The target is the JDVT-CTERM system glutamic-type intramembrane protease MrtJ, from Gammaproteobacteria.

Target sequence: MHWLLPDGFAAGYLSDAMTLSGFLLIYPLVEEVLFRGVIQGELLRRPFFARSFSGISAANVVTSALFVLLHLMNQPLGWAVAVALPSLALGYFRERYQGVGLPILLHVLFNGTFLAAGMP

Starting binder sequence: MSKKKLSKEEKEEEKKKRKAYIKFMLSFNKFILENFDYAEKILDAQQKKVKAKDELSEDDKVELSIADYLKSLIFPQKKIVKKKTKKLKKML

Here is the predicted structure of the unmutated complex.
Amino acid sequence: MHWLLPDGFAAGYLSDAMTLSGFLLIYPLVEEVLFRGVIQGELLRRPFFARSFSGISAANVVTSALFVLLHLMNQPLGWAVAVALPSLALGYFRERYQGVGLPILLHVLFNGTFLAAGMP
Amino acid sequence: MSKKKLSKEEKEEEKKKRKAYIKFMLSFNKFILENFDYAEKILDAQQKKVKAKDELSEDDKVELSIADYLKSLIFPQKKIVKKKTKKLKKML
């Protein structure tokens, strides 16, 4: 992942803009469509994975575990584990309201905070 | 011709680049904060619909708790962005 830093701003602004757009918009969009839209949706079609406790389905748990594993590929263990609870919460709202809009919005904003916090 | 003349022009260009970067980051942070406010309004509206029911199911109670949890994630992130925004304004 490429960080947008001031020292490269004038010389590489197009590459930096595409990197920012990818991290902020494209990755959250693709990840939420894949995980909440496709994977969790397909698992919910099967009775075993549609079973739930207090609104948290087996499909949500499995999807969230896969989401954590994806983050382990690119992130330290502590960070990857820390996304488990947010992922379960987003998966809950995906099922409750049958849409990925809120998951996408929040994921984009969490990535946006990461960019804001890492920039001087 | 003086090298100080060229250094002065270089200093002015760097100042312009620095100011442009700060203004961009202020706009970015404003966008993030406005959309966090929007996400909080969505969660509030959903909670209000649930609370308006005469009787709350177990799933309704879980929904209220999970919405509160998501708000608890939003609040400290808004605080971080606001703090960075204040620092950026001082650098102008």

All structures and binding outcomes here are computed predictions, untested by experiment.

The first candidate combines F36I and K84P. Binder Phe36, in helix 1, rests on target Leu109 and Phe110, while Lys84, in helix 2, touches Ala117 and hydrogen-bonds to the backbone there and at Met119. Is this variant a weaker or stronger partner than the starting design?

Result: Weaker, the prediction suggests, with no reliable placement on the target. Isoleucine offers less surface, and proline strains helices and cannot donate hydrogen bonds. Either could be responsible.

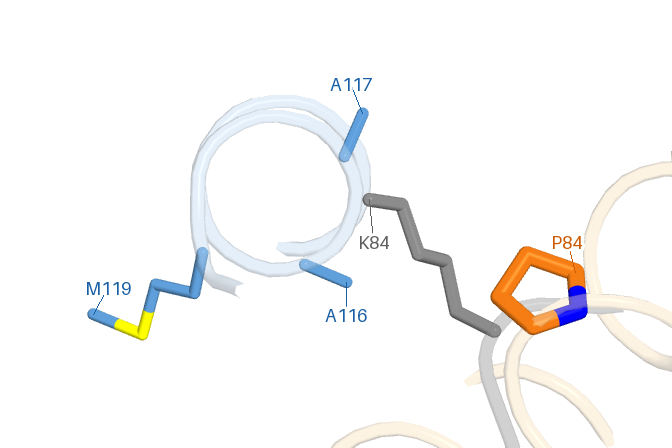
K84P near target Ala117 and Met119, overlaid on the earlier pose, with the old side chain gray, the new one orange and target residues blue. In every panel, a dashed line is a polar contact in that particular model; the text follows the consensus of the predictions, so the two can differ.

Binder Ile66, in helix 2, lies against target Ala89, Tyr92 and Phe93. How does I66R affect binding?

Result: Predicted binding is greatly impaired, and the pose becomes uncertain. This greasy patch probably cannot compensate for burying a charge.

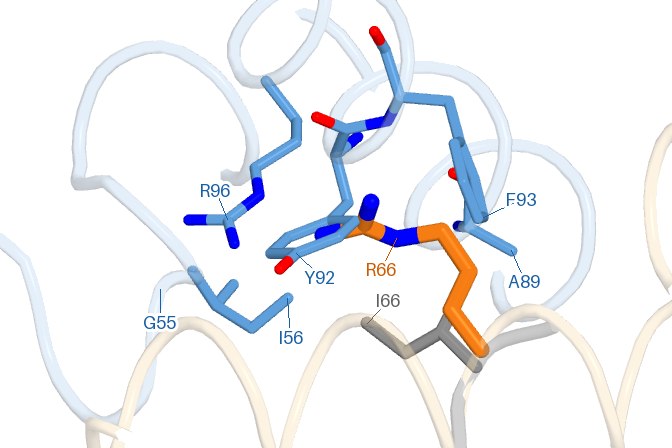
I66R overlaid on the earlier pose, beside target Ala89, Tyr92 and Phe93.

Binder Phe28, in helix 1, covers target Gly112, Leu115 and Ala116, while Asp54, in the loop, makes no lasting contact. Does F28I with D54G retain, exceed or fall short of the starting design's binding?

Result: It is predicted to fall short, with no dependable pose. Losing the ring or loosening the loop could each contribute.

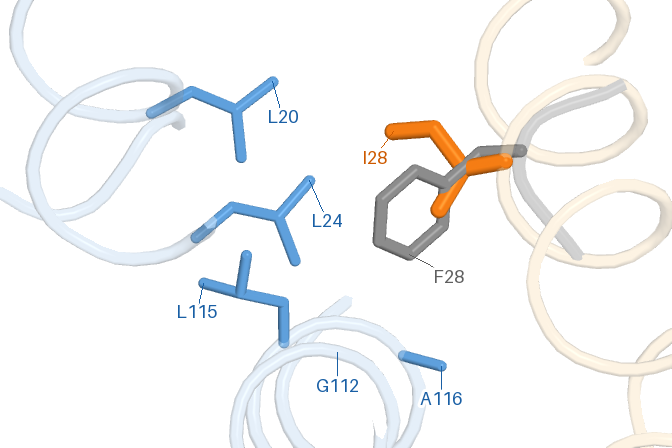
F28I overlaid on the earlier pose, near target Gly112, Leu115 and Ala116.

Does F28I alone, replacing that same ring over target Gly112, Leu115 and Ala116, make a weaker or stronger partner?

Result: Weaker in the model, again without a settled pose. The loop replacement is therefore not needed for a loss. In this setting, the shorter isoleucine may fail to cover what the ring did.

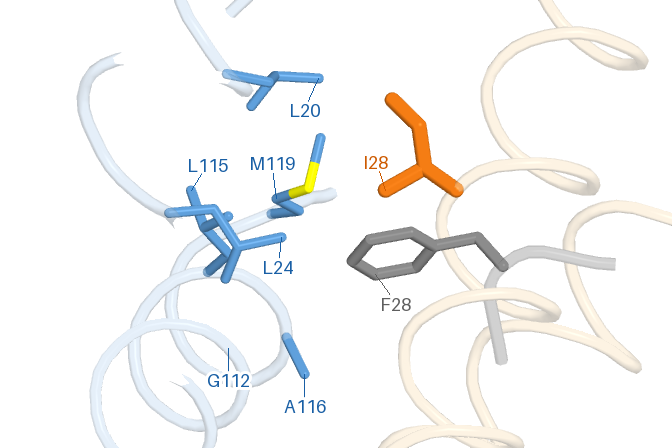
F28I with target Leu20, Leu24, Gly112, Leu115 and Ala116.

Binder Gln46, in helix 1, leans on target Tyr97. What does Q46Y do to binding?

Result: Computed binding is impaired, and the complex is poorly defined. A rigid ring may fit this spot less easily than flexible glutamine.

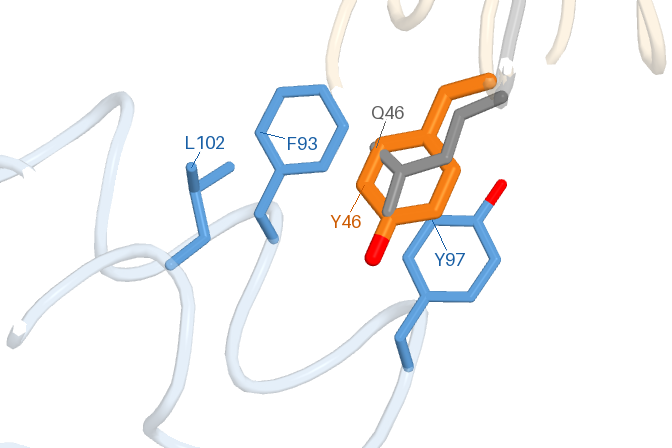
Q46Y beside target Phe93, Tyr97 and Leu102.

Binder Ile32, in helix 1, sits over target Gly112, and Ile66 meets Ala89, Tyr92 and Phe93. Does I32T with I66W match, exceed or fall short of the current lead, still the starting design?

Result: The prediction has it falling short, with no trustworthy pose. One side chain becomes more polar and the other bulkier, and their effects cannot be separated here.

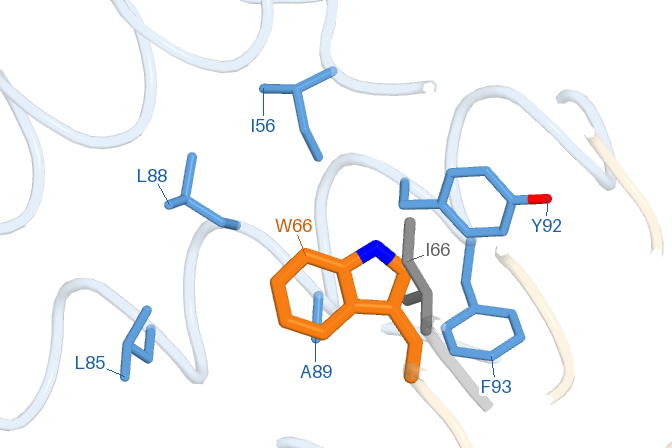
I66W among target Ile56, Leu85, Leu88, Ala89, Tyr92 and Phe93.

In binder helix 1, Asn35 contacts target Leu109, and Leu43 grazes Phe93 and Leu102. Is the N35A and L43Y variant a weaker or stronger partner?

Result: It is expected to be weaker, and its position is unresolved. Alanine may give up contact, or tyrosine may crowd its neighbors.

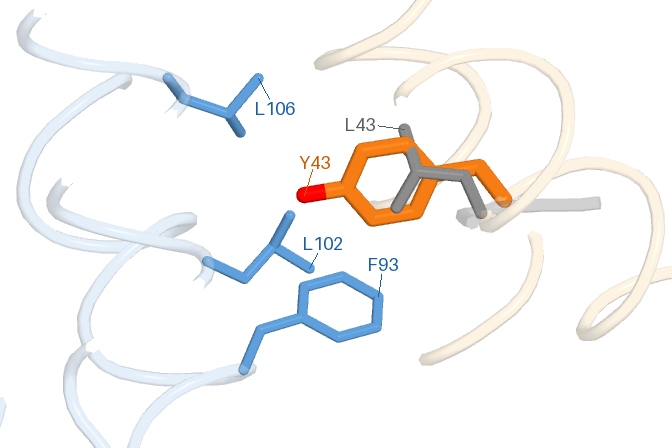
L43Y near target Phe93, Leu102 and Leu106.

Binder Tyr21, in helix 1, brushes target Met119 and Pro120. Gln77, in helix 2, lies against Phe110 and hydrogen-bonds to Thr113. How does binding respond to Y21F with Q77A?

Result: Modelled binding is impaired, with no clear docking arrangement. Both replacements remove polar groups, including the one bonded to Thr113, but neither is tested alone.

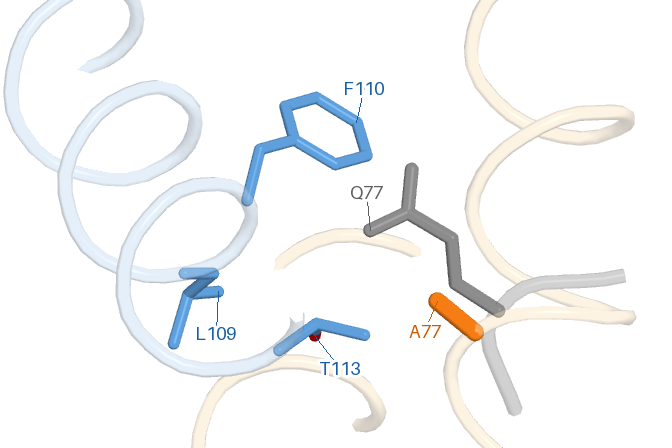
Q77A beside target Leu109, Phe110 and Thr113.

The next candidate pairs I32T, where the binder meets target Gly112, with Q77S, where it meets Phe110 and Thr113. Does it retain, exceed or fall short of the current lead's binding?

Result: It is predicted to exceed it, and both replacements carry forward. Binder Thr32 lightly touches target Leu109 and Thr113. Ser77 rests on Thr113 without the old hydrogen bond, which is evidently dispensable, and binder Ile80 now reaches Thr113 and Ala117. Smaller side chains may let the helices settle closer, though neither replacement earns sole credit.

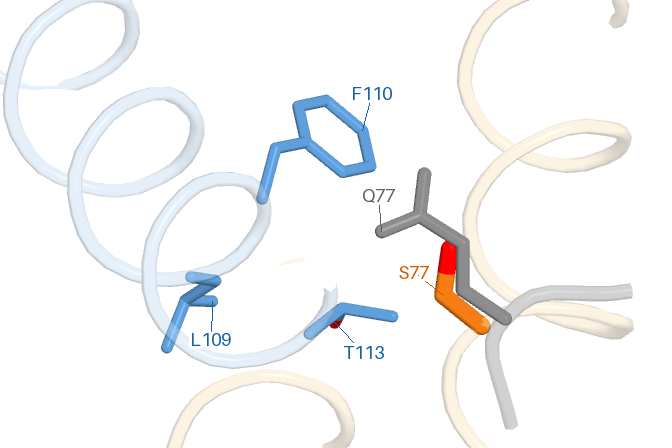
Q77S with target Leu109, Phe110 and Thr113.

Binder Asn35 now touches target Leu105 and Leu109, while Lys87, in helix 2, only skims Pro120. Does N35A with K87W make a weaker or stronger partner than the current lead?

Result: Much weaker, by prediction, and without a credible pose. Both candidates containing Ala35 lose ground, suggesting that asparagine's contacts matter, but each has a bulky second replacement.

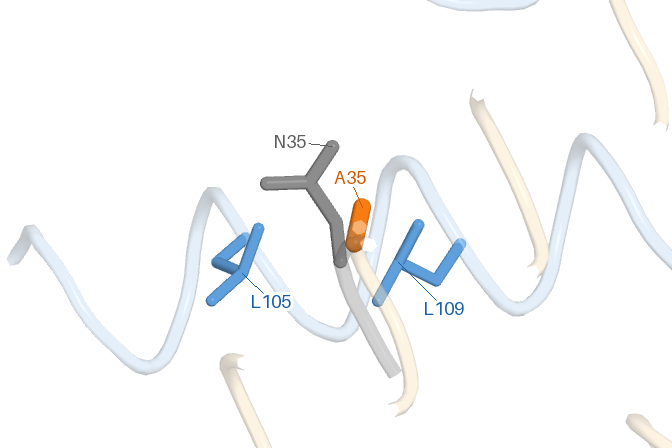
N35A next to target Leu105 and Leu109.

Binder Gln46 contacts target Tyr97, and Tyr69, in helix 2, spans Leu85, Pro86 and Ala89. What is the binding outcome of Q46V with Y69Q?

Result: Predicted binding is severely impaired, leaving the placement in doubt. Glutamine at 69 may cover the nonpolar patch poorly, and valine at 46 is short and less suited to a helix. Their shares are unknown.

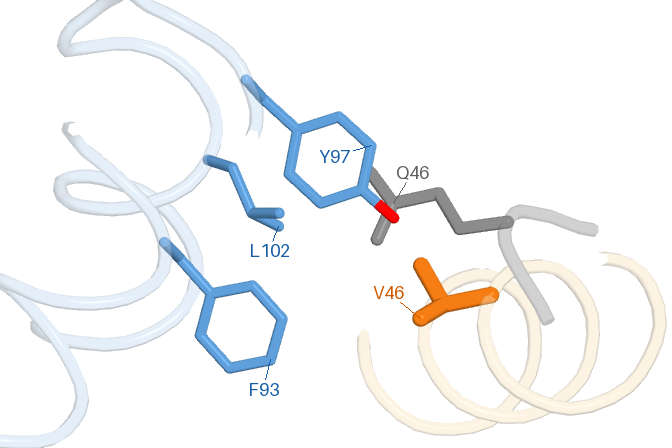
Q46V near target Phe93, Tyr97 and Leu102.

Binder Val81, in helix 2, presses on target Thr113. Does V81S keep, exceed or fall short of the current lead's binding?

Result: It falls far short in the calculation, with no secure pose. Valine's methyl groups probably supply close nonpolar contact that serine cannot.

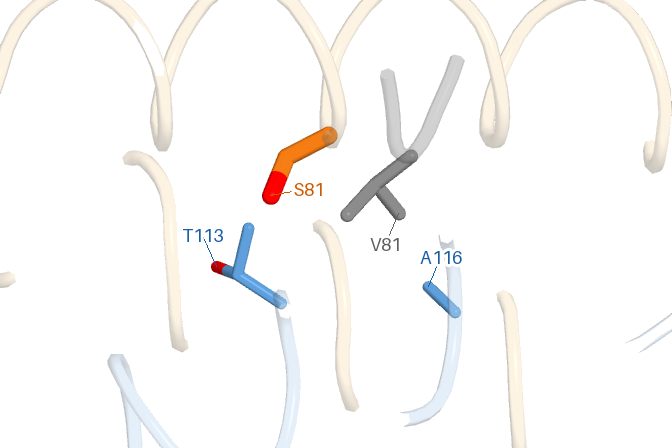
V81S beside target Thr113 and Ala116.

Binder Ile66 still rests on target Ala89, Tyr92 and Phe93. Is the I66W variant of the current lead a weaker or stronger partner?

Result: Stronger, the model indicates, and it becomes the current lead. Trp66 keeps those contacts and adds target Ile56, Leu85 and Leu88, so its broad, uncharged ring seems to suit the patch. The earlier, losing candidate with Thr32 and Trp66 differs only in having Gln77, so this combination appears to depend on Ser77.

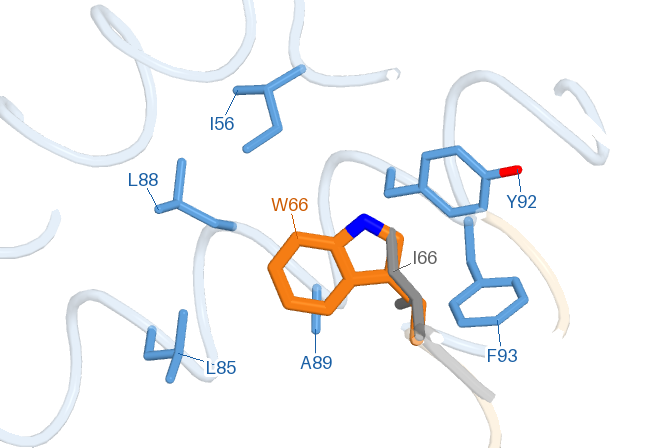
I66W against target Ile56, Leu85, Leu88, Ala89, Tyr92 and Phe93.

Binder Asn35 touches target Leu109, and Leu70, in helix 2, nestles among Ala89, Phe93 and Leu106. How does binding fare with N35D and L70R?

Result: Computed binding is sharply impaired, and no convincing pose emerges. Both replacements put charges against hydrophobic surface, and either could be costly.

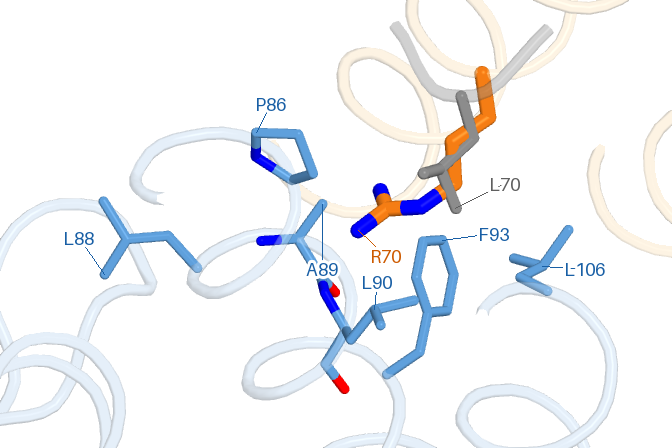
L70R overlaid on the earlier pose, near target Ala89, Phe93 and Leu106.

In binder helix 1, Tyr21 now lies on target Tyr13, while Lys49 has no consistent contact. Does Y21M with K49E retain, exceed or fall short of the current lead's binding?

Result: It is expected to exceed it, and both replacements are kept. Met21 meets target Leu14, while Glu49 stays clear of the target. Binder Met25, Phe28 and Ile74 gain contacts with target Pro120, Met119 and Phe110, respectively. Binder Lys17, Phe24 and Leu88 lose theirs with target Tyr13, Leu20 and Met119. Flexible methionine may let helix 1 reseat, but the charge reversal could also contribute.

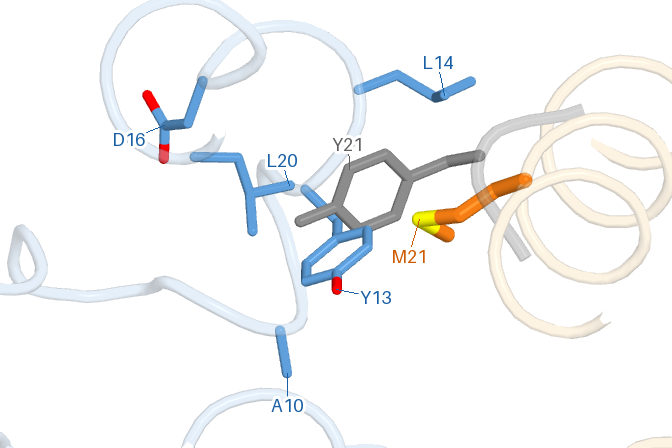
Y21M near target Tyr13, Leu14, Asp16 and Leu20.

Binder Phe28 now touches target Leu24, Gly112, Leu115 and Met119. Does F28I make the current lead a weaker or stronger partner?

Result: Much stronger, according to the prediction, and the replacement stays. Ile28 sits against target Leu20, Leu24 and Met119. Binder Phe24 gains target Ala17 and Leu20, and Phe31 gains Leu24, although Ile74 loses Leu106 and Phe110. The same replacement hurts the starting design, where position 28 faces Gly112, Leu115 and Ala116. With Leu24 already in reach, a compact side chain may now let neighboring rings close in.

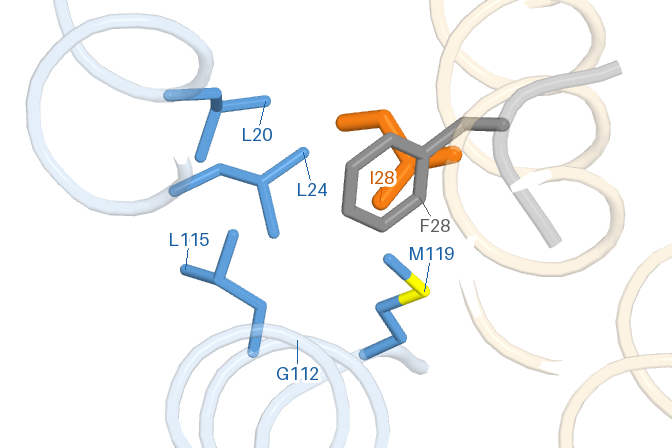
F28I among target Leu20, Leu24, Gly112, Leu115 and Met119.

This candidate is the best overall. It carries Y21M, F28I, I32T, K49E, I66W and Q77S, and is predicted to bind far better than the start, with a confidently modelled interface.

Final binder sequence: MSKKKLSKEEKEEEKKKRKAMIKFMLSINKFTLENFDYAEKILDAQQKEVKAKDELSEDDKVELSWADYLKSLIFPSKKIVKKKTKKLKKML

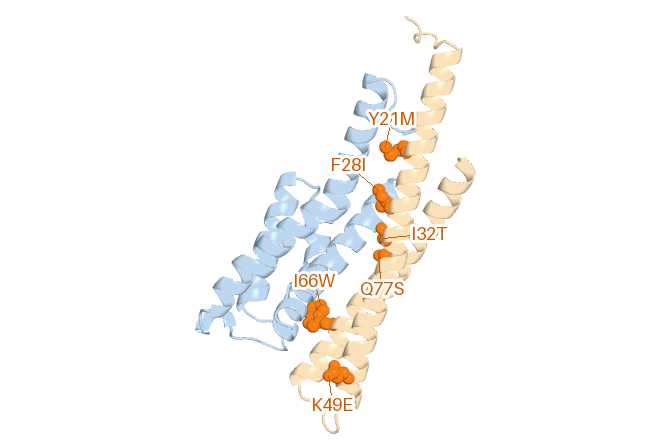
The whole final complex, with the target pale blue, the binder pale orange and side chains that differ from the start as orange spheres.

What does this target want from a binder? The predictions favor two helices presenting a mostly nonpolar face. On binder helix 2, they favor broad tryptophan at 66, with Tyr69, Leu70 and Leu73 covering the target's Leu85 to Phe93 stretch and nearby Leu106 and Phe110. Small Ser77 and nonpolar Ile80 and Val81 gather around target Thr113.

On helix 1, the favored design sets Met21, Phe24, Ile28 and Phe31 along the target's Tyr13 to Leu25 region, with small Thr32 over Gly112 and Asn35 and Phe36 at Leu109. Polar contacts lie toward the ends: binder Gln46 meets target Tyr97, Asp60 and Glu63 form salt bridges with Arg96, and Lys84 bonds to the backbone of Met119.

The predictions argue against arginine at binder position 66, serine at 81 and tyrosine at 46. Less certainly, since these come paired with other replacements, they disfavor charges at 35 and 70, proline at 84, and losing the rings at 36 and 69. Side-chain size depends on context: Ile28 and Trp66 are favored only once other positions have changed.